The target was a Lon proteolytic domain-containing protein from Nitrospira, possibly represented by a single domain: MTKAFRYAMERTPMIHHRGTVSVRGVAYMPSSADGPSAGAAMAVGFIAVFKGDTIRRGVALTGTIEPGGRIGPVGGIPDKIRAAAREGYRTVLVPQGQLQNANWNLTPLAMELNMTVTEVATIDAAYELMTGQRP

The starting binder was a nanobody (VHH) of 121 residues: QVQLQESGGGLVQAGGSLRLSCTYSGQTPFPYAVGWFRQAPGKERETVATIELVLGKTQYADAVKGRFTISRDNAKDTVYLEMNSLKPEDTAVYYCASKSSLDIFAGYDNWGQGTQVTVSS

The two are predicted to dock like this:
Amino acid sequence: MTKAFRYAMERTPMIHHRGTVSVRGVAYMPSSADGPSAGAAMAVGFIAVFKGDTIRRGVALTGTIEPGGRIGPVGGIPDKIRAAAREGYRTVLVPQGQLQNANWNLTPLAMELNMTVTEVATIDAAYELMTGQRP
Amino acid sequence: QVQLQESGGGLVQAGGSLRLSCTYSGQTPFPYAVGWFRQAPGKERETVATIELVLGKTQYADAVKGRFTISRDNAKDTVYLEMNSLKPEDTAVYYCASKSSLDIFAGYDNWGQGTQVTVSS
């Protein structure tokens, strides 16, 4: 049972959680680093399944699950953005502070790829952007 | 189904202030962004200000920077335009519009009927 699934269950305590949940339709980052860096995206996906909300197509999320529902930093974001562009995504949500830092500036890359790259600090904000529903 | 409703327009003297309201309730999923646009007689409609509803990012036309403030109250499904230091050239019909796509190239696809703002000398 993943950290993301447990977080989603804790976030939806009034919903009857059946014993099997498929991760179909979750907006994963198209990336080889599926460990903790996929955690926030999976949490959004599980909550959306539990609540019956639809995730918008073409939006991807990378980031870890941190205490208090925060989204934590990941590595390799420029390559993740290039991979997302190849898979047809038009929007990538990245952890707060990672649009520009000592290692990269994503703005020129996003413009080159005709993509929207936006910072998000919390799973709740990511959920709202990805579903158009309040968590 | 989805309706945008503007209010708060009217007649005001130059240097005065008005606050416009745009209610977007009943829209599901709720829009990504809301904007205020204006059209003066004989002119093309132009962007005044926009706001993203989740993250609060705003943009302003150069002509209104420092004088107009766009804001949101997500609990009331309402976006406001505070207009200060009004000038006669701000006279126009002001429209609220919403954007249903995260794609930066997508346009505003749901429009209100507009509210008249007239600034007298």
């Amino acid at each position: 049972m993943t950290k993301a699934f447990r977080y989603a269950m804790e976030r939806t305590p009034m919903i009857h959680h059946r014993g099997t949940v498929s991760v179909r339709g979750v907006a994963y980052m198209p990336s080889s680093a599926d460990g903790p860096s996929a955690g926030a995206a999976m949490a959004v996906g599980f909550i959306a399944v539990f609540k019956g909300d639809t995730i918008r197509r073409g939006v991807a999320l990378t980031g870890t699950i941190e205490p208090g529902g925060r989204i934590g930093p990941v590595g390799g974001i420029p390559d993740k953005i290039r991979a997302a562009a190849r898979e047809g995504y038009r929007t990538v949500l990245v952890p707060q502070g990672q649009l520009q830092n000592a290692n990269w500036n994503l703005t020129p890359l996003a413009m080159e790829l005709n993509m929207t790259v936006t910072e998000v600090a919390t799973i709740d904000a990511a959920y709202e952007l990805m579903t158009g529903q309040r968590p | 189904q989805v309706q945008l409703q503007e209010s708060g327009g009217g007649l005001v003297q130059a240097g005065g202030s008005l606050r416009l309201s745009c209610t977007y309730s009943g829209q599901t999923p709720f829009p990504y962004a809301v904007g205020w646009f204006r059209q003066a007689p004989g002119k093309e409609r132009e962007t005044v200000a926009t706001i993203e509803l989740v993250l609060g990012k705003t943009q302003y036309a150069d002509a209104v920077k420092g004088r107009f403030t766009i804001s949101r109250d997500n609990a009331k499904d309402t976006v406001y335009l505070e207009m200060n230091s009004l000038k006669p050239e701000d006279t126009a019909v002001y429209y609220c519009a919403s954007k249903s796509s995260l794609d930066i190239f997508a346009g505003y696809d749901n429009w209100g009927q507009g509210t008249q703002v007239t600034v007298s000398s």

The site comprised a target helix bearing Ala125, Glu128 and Leu129, the following loop from Gly132 to Arg134, and nearby strand and loop residues including Arg56, Val59, Thr91 and Thr116. Residues are numbered sequentially along each chain, not by an antibody scheme. All structures and outcomes described here were computed rather than measured. Each variant was compared with its parent, the best design up to that point.

## Val54Arg

The Val54Arg variant, set against the starting design, was predicted to be a far weaker binder. In CDR2 of the binder, Val54 had rested against Ala125, Glu128 and Leu129 of the target helix. With arginine, the complex could not be modelled reliably. A long, charged side chain was probably hard to accommodate there, even with Glu128 nearby.

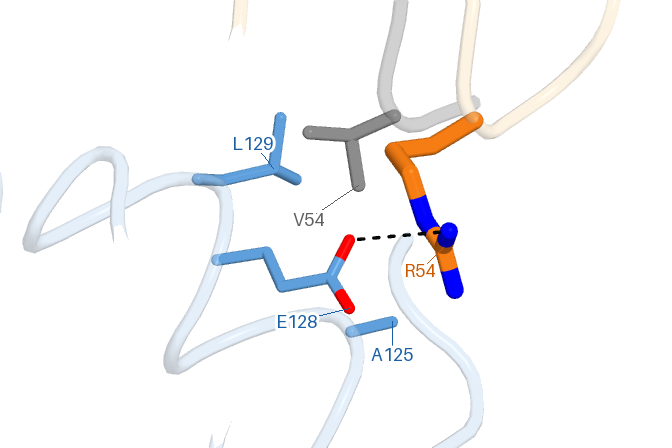
Val54Arg beside target Ala125, Glu128 and Leu129, with the old side chain in gray, the new one in orange and target residues in blue. The close-ups each come from a single predicted structure, whose polar contacts are dashed; a bond that most other predictions lack is treated as absent in the text.

## Leu55Ala

Leu55Ala was predicted to make the nanobody a much looser binder than the parent. Leu55, also in CDR2, had lain against target Leu129, and the variant found no dependable placement. Shortening the side chain to a methyl group presumably removed a useful hydrophobic contact.

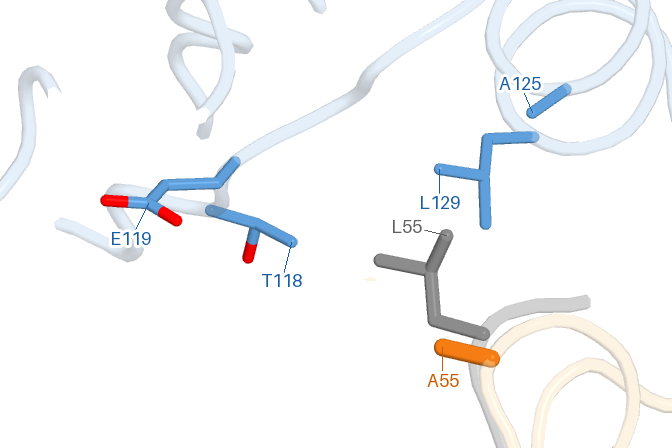
Leu55Ala with target Thr118, Glu119, Ala125 and Leu129.

## Val54Leu

The computed outcome of Val54Leu for engagement of the target was a large loss. Valine's fit against the target helix gave way to an uncertain binding mode. Because leucine is also hydrophobic, the result suggested that the small size or beta-branched shape of valine mattered.

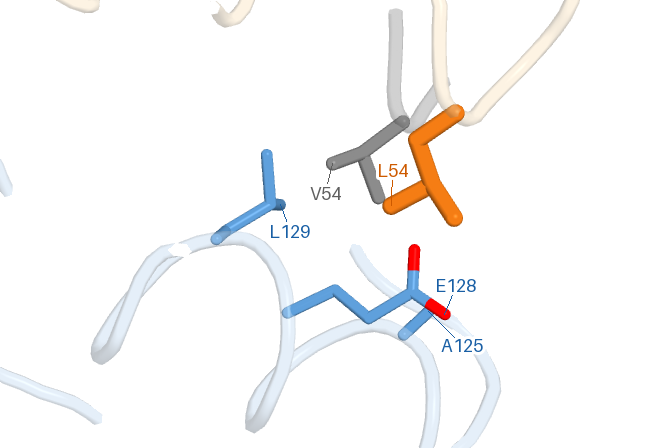
Val54Leu with target Ala125, Glu128 and Leu129.

## Phe30Arg/Val34Ile

Phe30Arg/Val34Ile gave essentially no change in predicted binding, and the parent was retained. In CDR1, Phe30 had contacted target Glu128, Gly132, Gln133 and Arg134. Arg30 kept the main-chain hydrogen bond with Gly132 and added a backbone bond to target Arg56 and a salt bridge with Glu128, but lay near the positive Arg134. These effects may have cancelled. Binder residue 34 made no persistent target contact in either form.

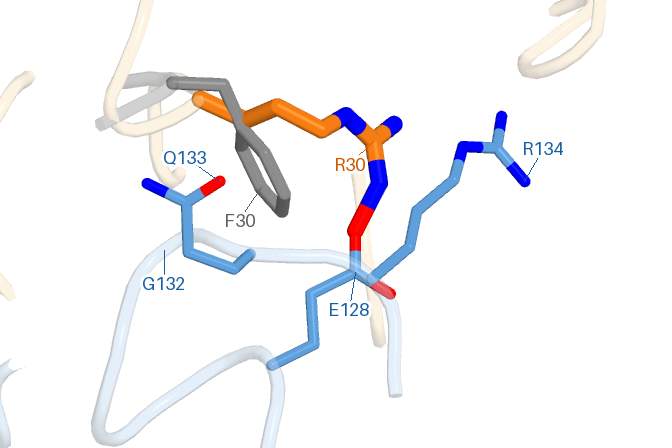
Phe30Arg with target Glu128, Gly132, Gln133 and Arg134.

## Ile104Arg

The predicted consequence of Ile104Arg was strengthened binding, and this variant became the parent. In CDR3, Ile104 had leaned on target Thr116. Arginine preserved that contact and added a backbone hydrogen bond to the same residue, while binder Phe30 gained one to target Arg56. Arginine's aliphatic stem can plausibly stand in for isoleucine while its charged tip remains hydrated.

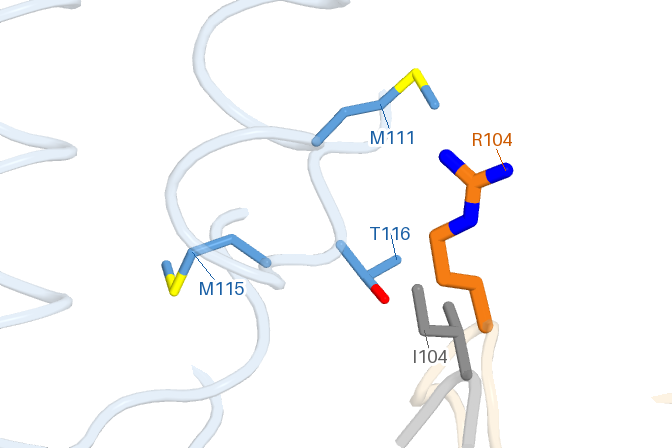
Ile104Arg with target Met111, Met115 and Thr116.

## Pro29Arg/Phe30Tyr

Set against the parent, Pro29Arg/Phe30Tyr was a stronger binder in the predictions, and both CDR1 mutations were carried forward. Pro29 had touched target Gly132, whereas Arg29 also lay along target Arg56, despite their like charges. Tyr30 kept the main-chain bond with Gly132 and the contact with Arg134 but lost phenylalanine's other contacts, and binder Thr28 gained a backbone hydrogen bond to target Gln133. The loop may have settled more favorably, although neither mutation could be credited alone.

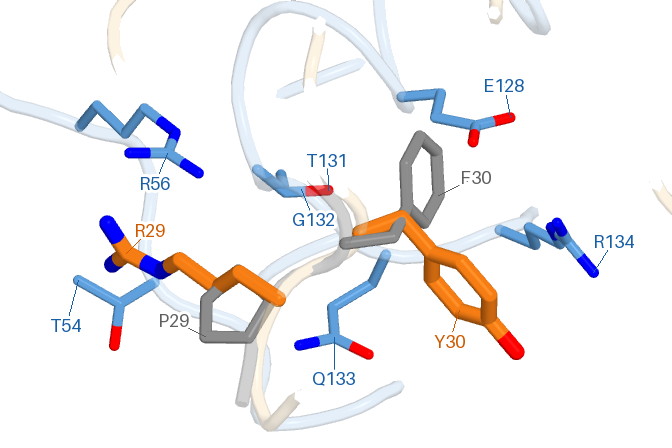
Pro29Arg/Phe30Tyr with target residues including Arg56, Gly132, Gln133 and Arg134.

## Arg29Gly/Arg104His

Arg29Gly/Arg104His was expected to leave the nanobody bound far more loosely than the parent. Gly29 lost the contact with target Arg56 and only grazed Gly132 and Gln133, while His104 retained the backbone bond to target Thr116. Lost packing and a more flexible CDR1 offered one explanation, but the CDR3 mutation could also have contributed.

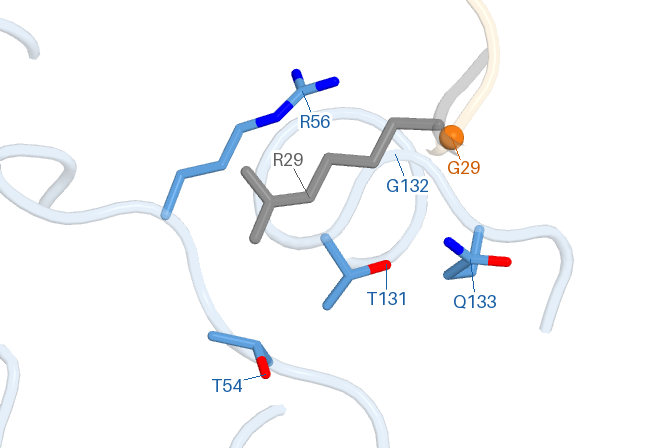
Arg29Gly with target Thr54, Arg56, Thr131, Gly132 and Gln133.

## Arg29Glu/Arg104Phe

For Arg29Glu/Arg104Phe, the modelled outcome was a large loss of engagement. Glu29 formed a salt bridge with target Arg56 and still touched Gly132, and Phe104 rested on target Thr116 with its backbone bond intact. These apparently favorable contacts did not explain the result, which cautioned against judging a design by one charge pair.

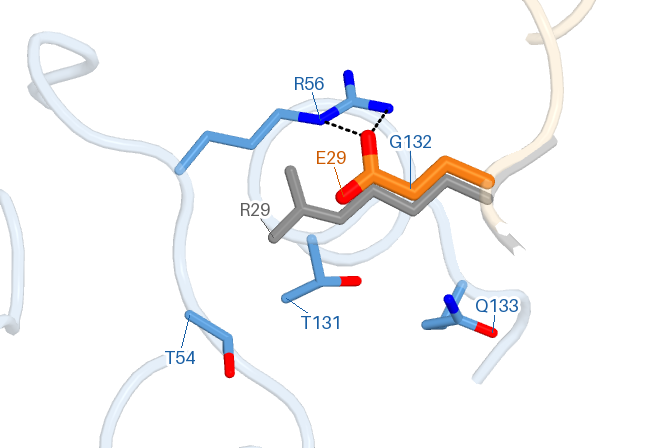
Arg29Glu with target Thr54, Arg56, Thr131, Gly132 and Gln133.

## Val54Tyr

Val54Tyr yielded a much worse predicted binder. Where valine had fitted against target Ala125, Glu128 and Leu129, tyrosine gave no trustworthy arrangement. Like arginine and leucine, it is larger than valine, which pointed to limited room at the helix.

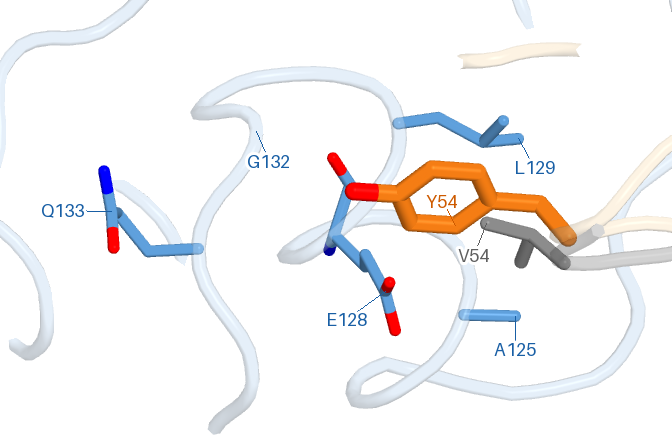
Val54Tyr, overlaid on the parent's pose, with target Ala125, Glu128, Leu129, Gly132 and Gln133.

## Arg29Pro/Tyr30Arg

The computed consequence of Arg29Pro/Tyr30Arg was weakened binding. Restoring proline kept the contact with target Gly132 but gave up that with Arg56, and binder Thr28 lost its backbone bond to target Gln133. Arg30 retained the main-chain bond with Gly132 but brought positive charge against target Arg134, this time without a salt bridge to Glu128. Reduced packing, repulsion or both may have been responsible.

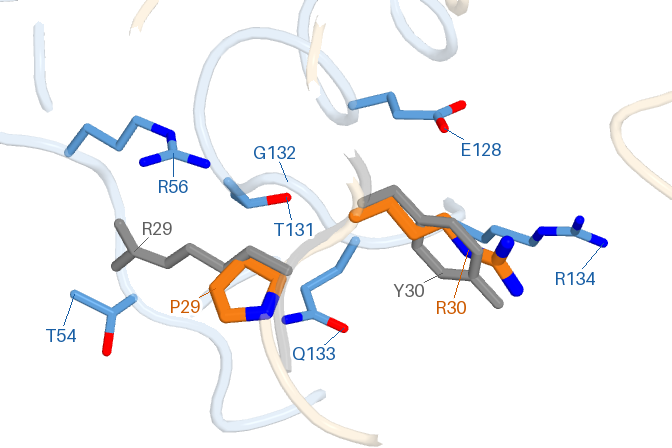
Arg29Pro/Tyr30Arg with target residues including Arg56, Glu128, Gly132 and Arg134.

## Tyr32Phe/Val54Leu

The Tyr32Phe/Val54Leu variant, compared with the parent, was modelled as a far weaker binder. Binder Tyr32 and Val54 had both contacted target Leu129, and the variant could not be positioned with confidence. Val54Leu alone had already been damaging in the starting design and may have sufficed here, so the role of the Tyr32 hydroxyl remained unresolved.

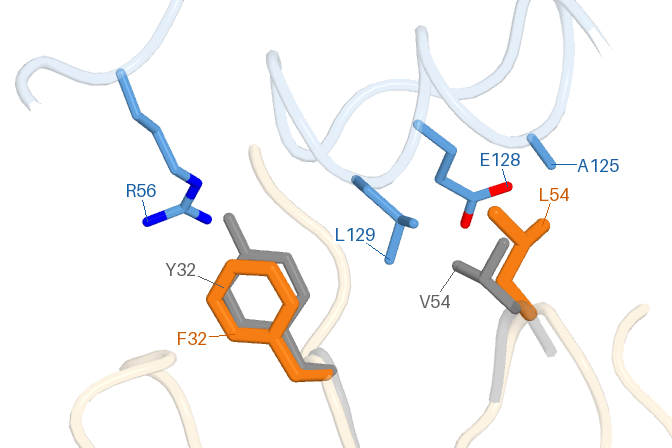
Tyr32Phe/Val54Leu, overlaid on the parent's pose, with target Arg56, Ala125, Glu128 and Leu129.

## Glu52Gln

Glu52Gln was predicted to make the nanobody a tighter binder, and it was incorporated into the parent. Neither side chain at this CDR2 position maintained contact with the target, so direct interactions did not account for the gain. Removing a negative charge might have altered the loop's conformation or longer-range electrostatics.

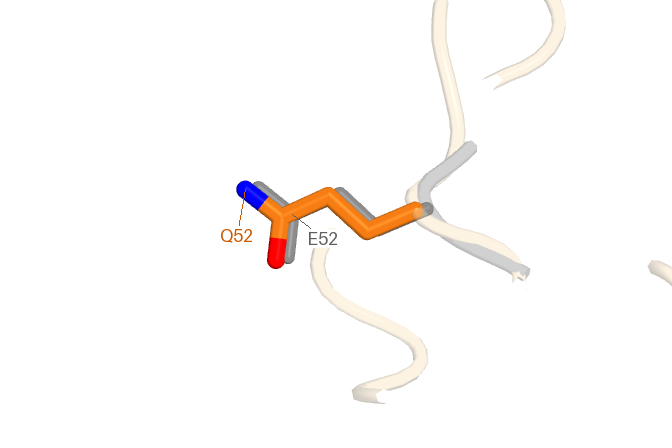
Glu52Gln, with no target residue near enough to be drawn.

## Leu55Thr

The predicted outcome of Leu55Thr for target engagement was a large loss. Leucine had reached target Leu129, whereas the shorter, more polar threonine made no lasting contact. Together with the alanine variant, this implied that binder position 55 needed enough hydrophobic length to meet the helix.

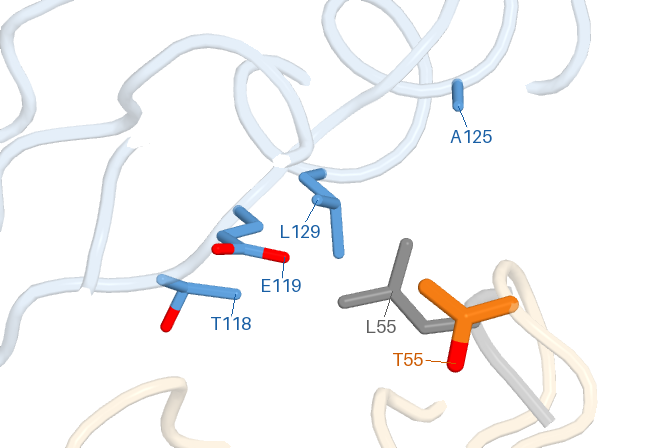
Leu55Thr with target Thr118, Glu119, Ala125 and Leu129.

## Leu102Thr

Leu102Thr gave a far worse binder in the calculations. In CDR3, Leu102 had nestled among target Arg56, Val59, Thr91 and Leu129. Threonine retained only Thr91, to which it also formed a hydrogen bond. That bond, and new contacts from binder Tyr30 to target Arg56 and Gly132, apparently could not make up for the lost nonpolar packing.

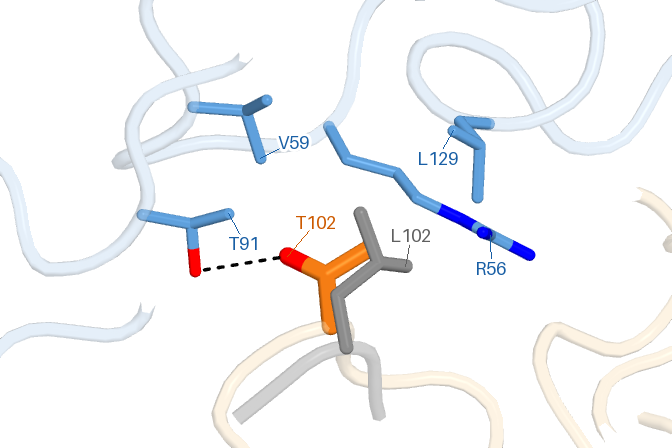
Leu102Thr with target Arg56, Val59, Thr91 and Leu129.

## Tyr30Pro/Asp103His

The expected consequence of Tyr30Pro/Asp103His was greatly weakened binding. Tyr30 had bonded through its main chain to target Gly132 and lain against Arg134, while Asp103 in CDR3 had formed a salt bridge with target Arg90. No reliable complex emerged for the variant. Proline lacks a backbone amide hydrogen and histidine lacks aspartate's negative charge, so either mutation could have disrupted the interface.

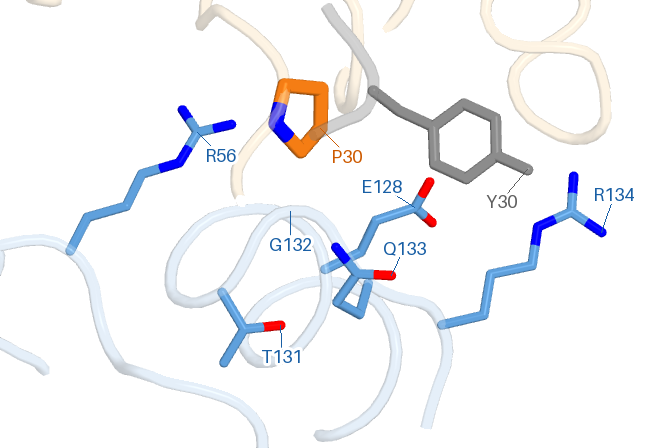
Tyr30Pro with target Arg56, Glu128, Thr131, Gly132, Gln133 and Arg134.

## The resulting design and the target's preferences

The best design overall carried Pro29Arg/Phe30Tyr/Glu52Gln/Ile104Arg: QVQLQESGGGLVQAGGSLRLSCTYSGQTRYPYAVGWFRQAPGKERETVATIQLVLGKTQYADAVKGRFTISRDNAKDTVYLEMNSLKPEDTAVYYCASKSSLDRFAGYDNWGQGTQVTVSS

It was predicted to bind far better than the starting design, although its interface was modelled with only moderate confidence. In this model, binder Arg29 also formed hydrogen bonds to the backbone of target Thr54 and Thr131, which may explain its tolerance of the neighboring Arg56. Binder Arg104 lay against target Met111 and bonded to the backbone of Met115, while keeping its bond to Thr116.

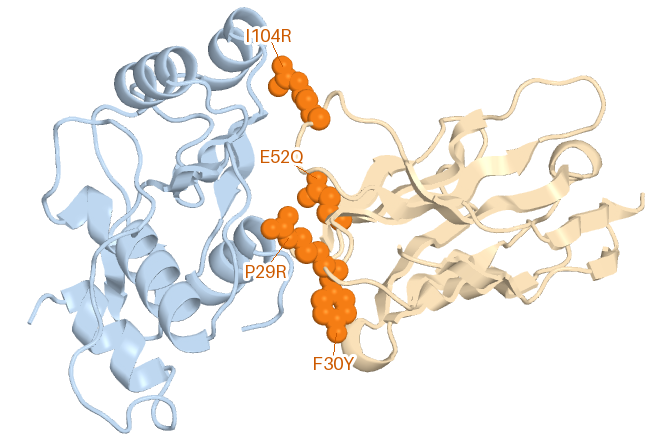
The final complex, with the target in pale blue, the binder in pale orange and side chains that differ from the start as orange spheres.

Taken together, the predictions favored a closely fitted hydrophobic center around target Leu129. The binder supplied a compact valine at 54 and leucines at 55 and 102, with Tyr32 alongside. Larger residues at 54, shorter or more polar ones at 55, and threonine at 102 were all strongly disfavored.

Around that center, the favored binder paired Arg29 with an aromatic residue at 30 that kept its main-chain bond to target Gly132, and it carried neutral glutamine at 52 and arginine at 104. Binder Asp77 and Asp103 formed salt bridges with target Arg134 and Arg90, respectively, though neither was tested alone. The predictions argued against replacing Arg29 and Arg104 together, against combining proline at 30 with histidine at 103, and against trading central hydrophobic packing for a polar contact.